# Designing a nanobody against a 4Fe-4S ferredoxin-type protein

The target is a 4Fe-4S ferredoxin-type domain-containing protein from an Anaerolineae bacterium, possibly just one domain of it. The site spans strands, neighboring loops and helices, and the binder is a 123-residue nanobody. All structures and binding effects here are computed, and none has been tested experimentally.

Target sequence: MAKRRGLVVNLERCTGCFACEVACKQEHNLPEGEKWIHVETLGPYEVNGELAMDFVPLATDKCDFCKSRVAAGREPFCVETCPTQALALHDEEQILCLLRTGPRIQICKMGD

Starting nanobody: QVQLQESGGGLVQAGGSLRLSCTASGRSLSLYNVGWFRQAPGKDREFVAAINSSGGITDNAGSVKGRFTISRDNAKNTVYLQMNSLKPEDTAVYYCAASFFGLRPDTELWDYWGQGTQVTVSS

Here is the predicted structure of the unmutated complex.
Amino acid sequence: MAKRRGLVVNLERCTGCFACEVACKQEHNLPEGEKWIHVETLGPYEVNGELAMDFVPLATDKCDFCKSRVAAGREPFCVETCPTQALALHDEEQILCLLRTGPRIQICKMGD
Amino acid sequence: QVQLQESGGGLVQAGGSLRLSCTASGRSLSLYNVGWFRQAPGKDREFVAAINSSGGITDNAGSVKGRFTISRDNAKNTVYLQMNSLKPEDTAVYYCAASFFGLRPDTELWDYWGQGTQVTVSS
């Protein structure tokens, strides 16, 4: 039975380095200007009198969770390349469990 | 959330073998990547081996490669560390740890930890 999967991000780990965008372009040989994952910048916010920012990778409809890599027993390239291990590809049960750990987990894309 | 418990430690002669077990309560261990770490007296906690949630990807520290094997049996809610050809320098407290994100050896990237089990290898 195939389970629905999703790409998730830990916002506390993401530094907004854009490595995921570069990896995705390389893996899928994307043309200039095309992104299947894009890092959004949120903020700045004021927190306890200081400015803070968050970075959120969001995948577009074209993202296929790197199906060829995954079929070969590897992680999506955006997951593999992330220097802070902020991204993961998980099934629904894992995602539901993960989301209950707190608000700093966000879904980048849910599959069908 | 998940609570981890190690077992299987003890005293063993050099060249011997032990199998450590990590079991979980609160949540199924099958949801998590699991790692084994160890800490000898006066040293930092160091990575030993890790296995992802499905069991398809494993990694071992160079110092134990070829001697230790990490595995999982999700039906029994258990992860194992088979330790063969044990050496006195393997003496340490062994900890299992769990995370949803990655298999890297950095201790701060692992969210849930067991209490540890002592392994002592006599010469």

Numbering is sequential along each chain, without an antibody scheme. The nanobody's CDR3 loop meets the target's strands and the loop around Gln85, while CDR1 lies against the helix carrying Gln94 and Cys97. Every substitution is in the nanobody, and each design is made from and compared with the reference, the best design so far.

## Leucine 103 to threonine, leucine 109 to phenylalanine

Leu103 makes a backbone hydrogen bond to target Gln85, and Leu109 touches and hydrogen-bonds to target Arg13. Swapped in together, these substitutions boost predicted binding and become the reference.

Both hydrogen bonds survive, Phe109 also reaches target Thr84 and Gln85, and binder Asp111 gains a salt bridge to Arg13. The ring's broader coverage may help, though neither substitution is tested alone.

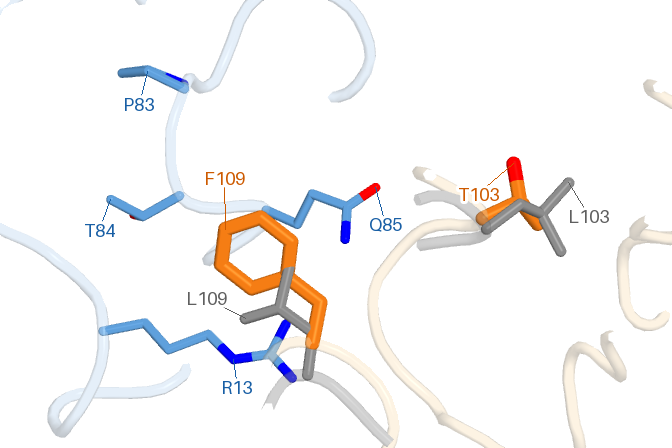
Leucine 103 to threonine and leucine 109 to phenylalanine near target Arg13, Thr84 and Gln85, with old side chains gray, new ones orange and target residues blue. Dashes in these pictures mark polar contacts in a single prediction; the text counts only contacts that most of the models share.

## Phenylalanine 101 to leucine

Phe101 rests on a largely hydrophobic patch that includes target Val8, Ala86, Leu87, Ala88 and Leu98. Summary for leucine here: a large predicted setback.

No reliable binding pose emerges. Leucine is hydrophobic too, but probably too small to cover the patch.

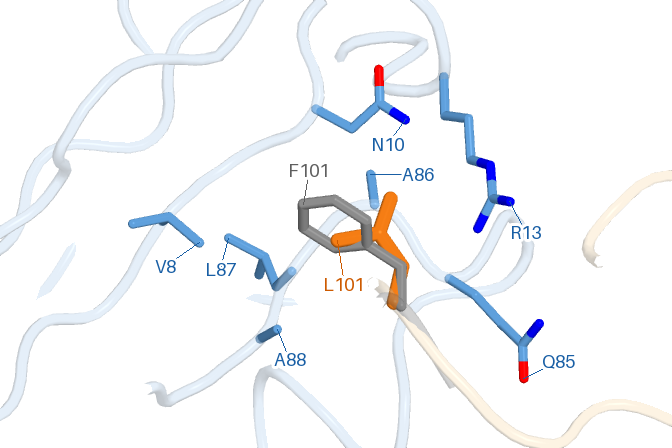
Phenylalanine 101 to leucine, overlaid on the reference pose, near target Val8, Asn10 and Leu87.

## Isoleucine 57 to valine, arginine 104 to tyrosine, aspartate 111 to glutamate

Ile57, in CDR2, touches target Arg74 and Glu75. Arg104 hydrogen-bonds to the backbone of target Glu80, Cys82 and Pro83, and Asp111 pairs with target Arg13. When you make all three substitutions, predicted affinity falls sharply.

The complex cannot be modeled with confidence. Tyrosine cannot match arginine's spread of hydrogen-bond donors, which is one possible cause.

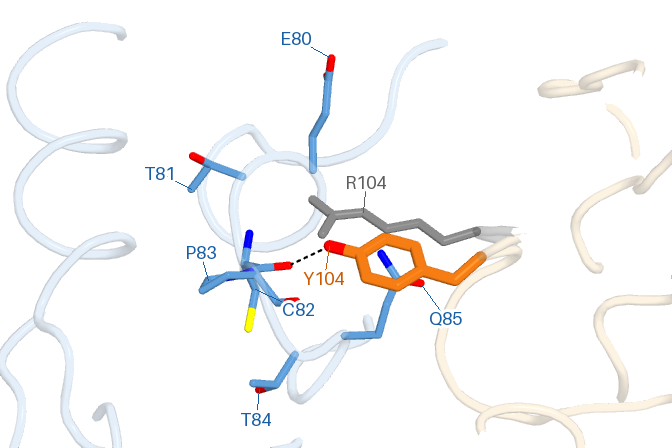
Arginine 104 to tyrosine near target Glu80, Cys82 and Pro83.

## Phenylalanine 100 to serine, arginine 104 to valine

Binder Phe100 lies against target His90, Gln94, Cys97 and Leu98, while Arg104 grips the target's loop backbone. Swapped into the reference, the pair severely impairs predicted binding.

The nanobody has no dependable placement. Losing either the ring's packing or arginine's hydrogen bonds could be responsible.

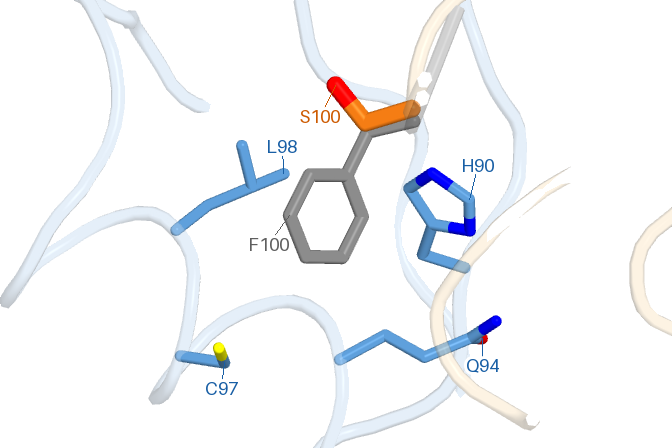
Phenylalanine 100 to serine, overlaid on the reference pose, near target His90, Cys97 and Leu98.

## Phenylalanine 101 to tryptophan

Phe101 covers the hydrophobic patch and makes backbone hydrogen bonds to target Arg13 and Gln85. Summary for tryptophan: a predicted improvement, and the new reference.

Trp101 gives up the Arg13 hydrogen bond but adds packing against target Arg13, Gln85 and Ile105. Its double ring likely fills the space more completely.

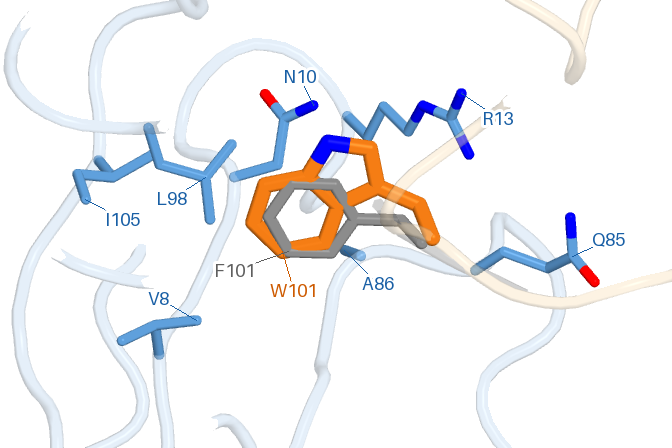
Phenylalanine 101 to tryptophan near target Val8, Leu98 and Ile105.

## Aspartate 106 to arginine

Asp106 sits in CDR3 without lasting target contact. When you put arginine there, predicted affinity holds about level, and the reference stays.

Arg106 makes no persistent contact either, which probably explains why reversing the charge matters so little.

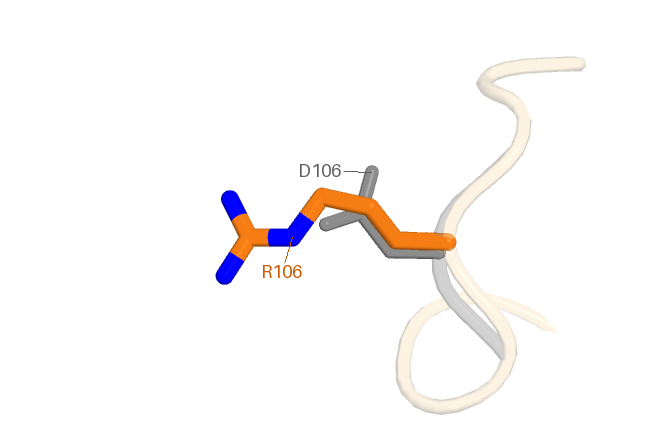
Aspartate 106 to arginine, with no target residue close enough to draw.

## Arginine 27 to glycine, glycine 56 to proline, serine 99 to tyrosine

Arg27 touches target Cys97, near the like-charged target Arg100. Gly56 and Ser99 only graze target Gly73 and Arg13, respectively. Swapped in together, the three greatly weaken predicted binding.

No convincing pose is found. Glycine adds flexibility, proline restricts it and tyrosine adds bulk, so any of them might reshape a loop.

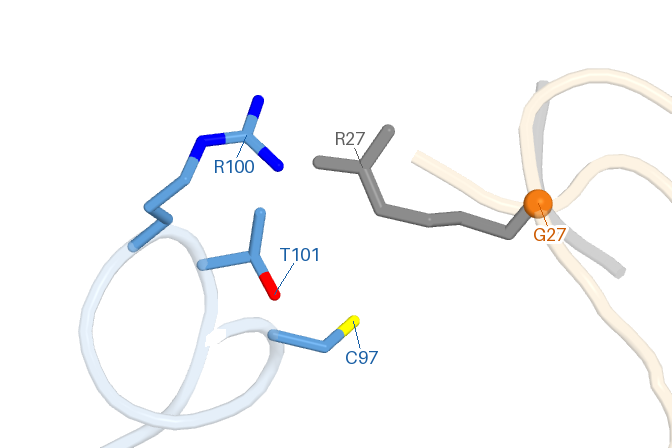
Arginine 27 to glycine, overlaid on the reference pose, near target Cys97 and Arg100.

## Arginine 27 to lysine, leucine 31 to asparagine

Both residues touch target Cys97, and Leu31 also covers target Glu93 and Gln94, with a backbone hydrogen bond to the latter. Summary for this pair: a major predicted setback.

Lys27 has no stable contact, and Asn31 touches only Gln94. Binder Ser53 loses its hydrogen bond to Gln94, and binder Phe100 leaves Cys97, suggesting a looser fit along the helix.

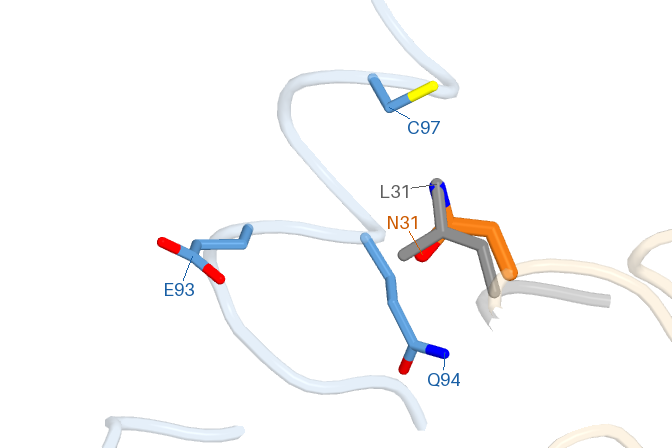
Leucine 31 to asparagine near target Glu93, Gln94 and Cys97.

## Leucine 31 to tyrosine, threonine 103 to lysine

Leu31 sits on the target helix, and Thr103 bonds through its backbone to target Gln85. When you introduce tyrosine and lysine, predicted affinity drops steeply.

Lys103 keeps that bond, and Tyr31 gains one to target Glu93 but leaves Cys97. The same Ser53 and Phe100 contacts vanish again, along with Trp101's bond to Gln85. Two similar losses suggest that leucine helps seat the nanobody on this helix.

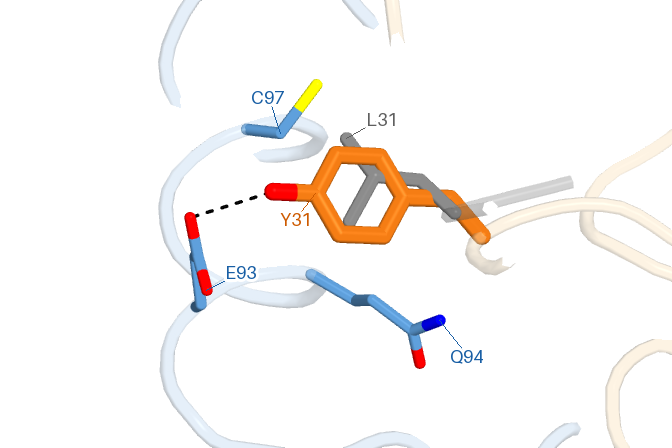
Leucine 31 to tyrosine near target Glu93, Gln94 and Cys97.

## Glycine 102 to threonine

Gly102 just brushes target Gln85. Swapped into the reference, threonine leaves predicted binding essentially unchanged and is not kept.

Thr102 packs against and hydrogen-bonds to Gln85, but binder Trp101 and Thr103 lose their contacts with it. Gains and losses seem to cancel.

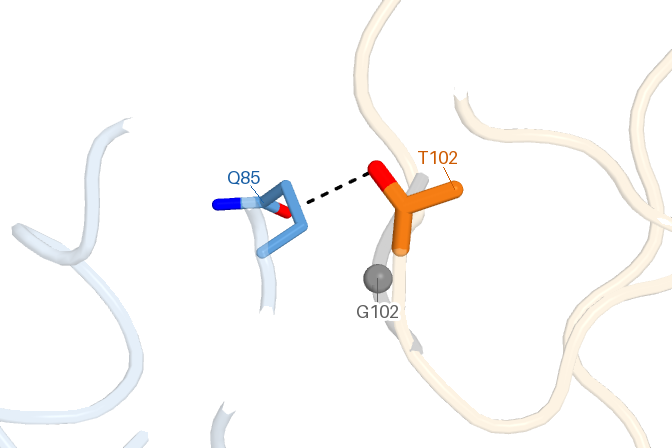
Glycine 102 to threonine beside target Gln85.

## Arginine 27 to lysine, serine 99 to threonine, aspartate 106 to arginine

Arg27 touches target Cys97 near target Arg100, Ser99 skims target Arg13, and Asp106 has no regular partner. Summary for the trio: a predicted improvement, with all three carried forward.

Lys27 keeps Cys97 without the close like-charge pairing. Positions 99 and 106 engage the target as little as before, and binder Ile57 loses target Arg74. Reduced repulsion may contribute, though this is not isolated. Since lysine is tolerated here, Asn31 looks the likelier problem in their earlier pairing.

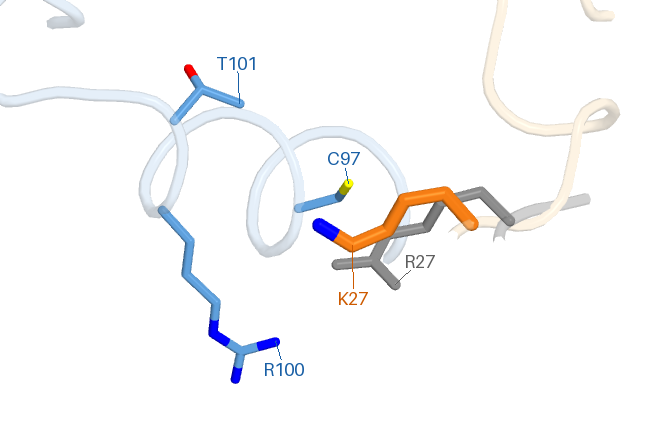
Arginine 27 to lysine near target Cys97 and Arg100.

## Isoleucine 57 to leucine, phenylalanine 109 to valine, aspartate 111 to tryptophan

Ile57 touches target Glu75, Phe109 covers target Thr84 and Gln85, and Asp111 pairs with target Arg13. When you replace all three, predicted affinity falls a long way.

The modeled pose is unreliable. Valine offers less packing surface and tryptophan cannot form a salt bridge, so both may contribute.

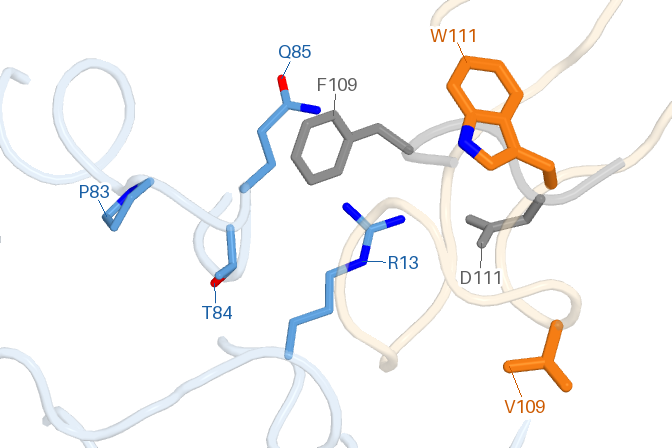
Phenylalanine 109 to valine and aspartate 111 to tryptophan, overlaid on the reference pose, near target Arg13, Thr84 and Gln85.

## Tyrosine 32 to histidine, tryptophan 101 to valine, phenylalanine 109 to tyrosine

Tyr32 grazes target Cys97, Trp101 fills the hydrophobic patch, and Phe109 lies on the target's Gln85 loop. Swapped into the reference, this set badly impairs predicted binding.

No trustworthy pose remains. Val101 is the leading suspect, being even smaller than the leucine tried there.

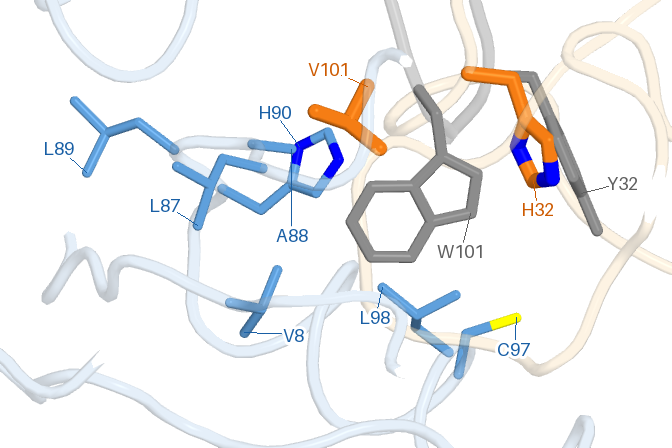
Tyrosine 32 to histidine and tryptophan 101 to valine, overlaid on the reference pose, near target Val8, Leu87 and Cys97.

## Phenylalanine 100 to leucine, tryptophan 101 to phenylalanine, phenylalanine 109 to tyrosine

These binder rings cover target His90, the hydrophobic patch and target Thr84, respectively. Summary for the combination: a large predicted setback.

The binding mode is uncertain. Phe101 supported a pose in earlier designs, so Leu100 or Tyr109 probably adds to the loss.

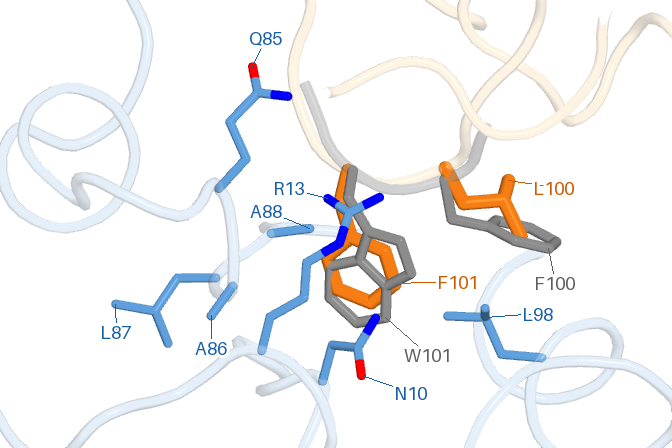
Phenylalanine 100 to leucine and tryptophan 101 to phenylalanine near target Arg13, Leu87 and Leu98.

## Tryptophan 101 to asparagine

Trp101 spans the patch, including target Val8, Leu87 and Ile105. When you put asparagine there, predicted affinity plunges.

There is no well-defined pose. A small polar amide likely leaves this nonpolar surface uncovered.

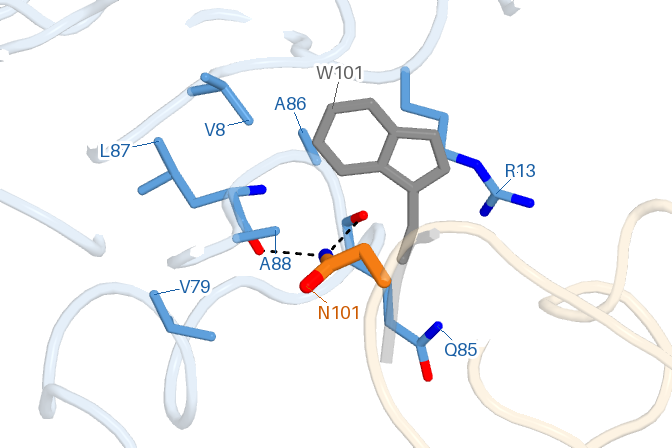
Tryptophan 101 to asparagine near target Val8, Ala86 and Leu87.

## Tryptophan 101 to lysine

Besides the nonpolar residues, Trp101 touches target Arg13. Swapped into the reference, lysine strongly impairs predicted binding.

Again the pose is unresolved. Lysine has length but little breadth, and its charge probably suits neither the patch nor Arg13.

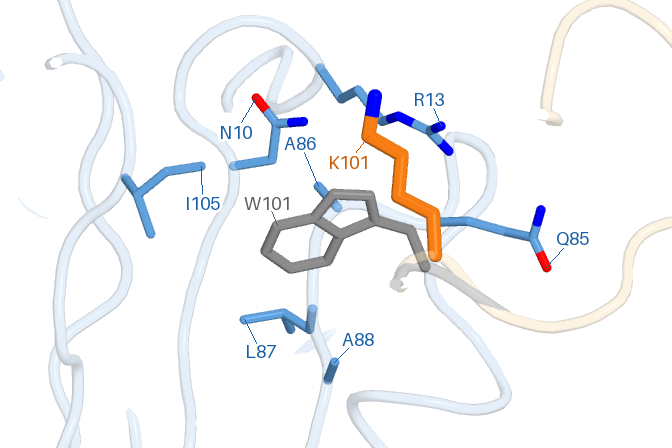
Tryptophan 101 to lysine, overlaid on the reference pose, near target Arg13, Leu87 and Ile105.

## Leucine 31, tryptophan 101 and tyrosine 112 to glutamine

Leu31 rests on the target helix, Trp101 covers the patch, and Tyr112 lightly touches target Thr101. Summary for the three glutamines: a severe predicted setback.

No credible complex results. Two hydrophobic contacts turn polar at once, a plausible if unseparated cause.

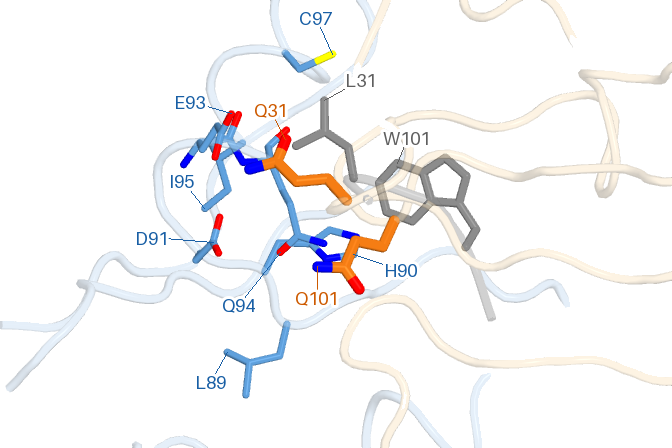
Leucine 31 and tryptophan 101 to glutamine, overlaid on the reference pose, near target His90, Gln94 and Cys97.

## What this target wants

The best design carries Lys27, Thr99, Trp101, Thr103, Arg106 and Phe109. It is predicted to bind far better than the starting nanobody, with a confidently modeled interface.

Final nanobody: QVQLQESGGGLVQAGGSLRLSCTASGKSLSLYNVGWFRQAPGKDREFVAAINSSGGITDNAGSVKGRFTISRDNAKNTVYLQMNSLKPEDTAVYYCAATFWGTRPRTEFWDYWGQGTQVTVSS

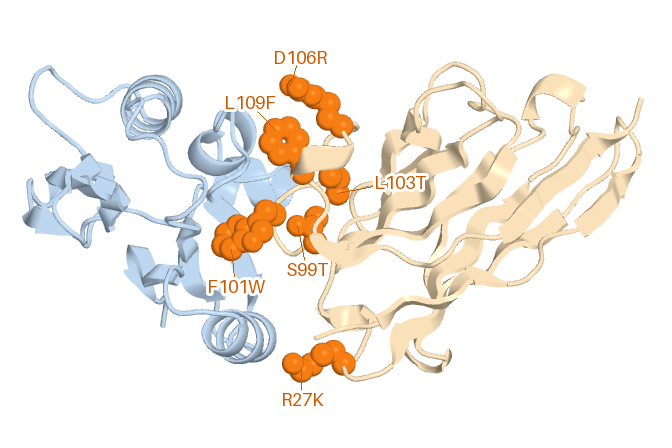
The final complex, with the target pale blue, the binder pale orange and side chains that differ from the start as orange spheres.

The predictions most clearly favor a large aromatic at binder position 101, over target Val8, Leu87, Leu98 and Ile105. Tryptophan does best and phenylalanine is workable, while leucine, asparagine and lysine each fare far worse.

With less certainty, because these positions change only in combination, they favor binder Leu31 and Phe100 on the target helix, with Lys27 beside Cys97. Across the site, they favor binder Arg104 donating hydrogen bonds to the target's loop backbone, Phe109 covering target Thr84 and Gln85, and Asp111 pairing with target Arg13. Binder positions 102 and 106 look more permissive.

The modeled results argue against shrinking the hydrophobic contacts, making them polar, or adding a hydrogen bond at the expense of neighboring contacts.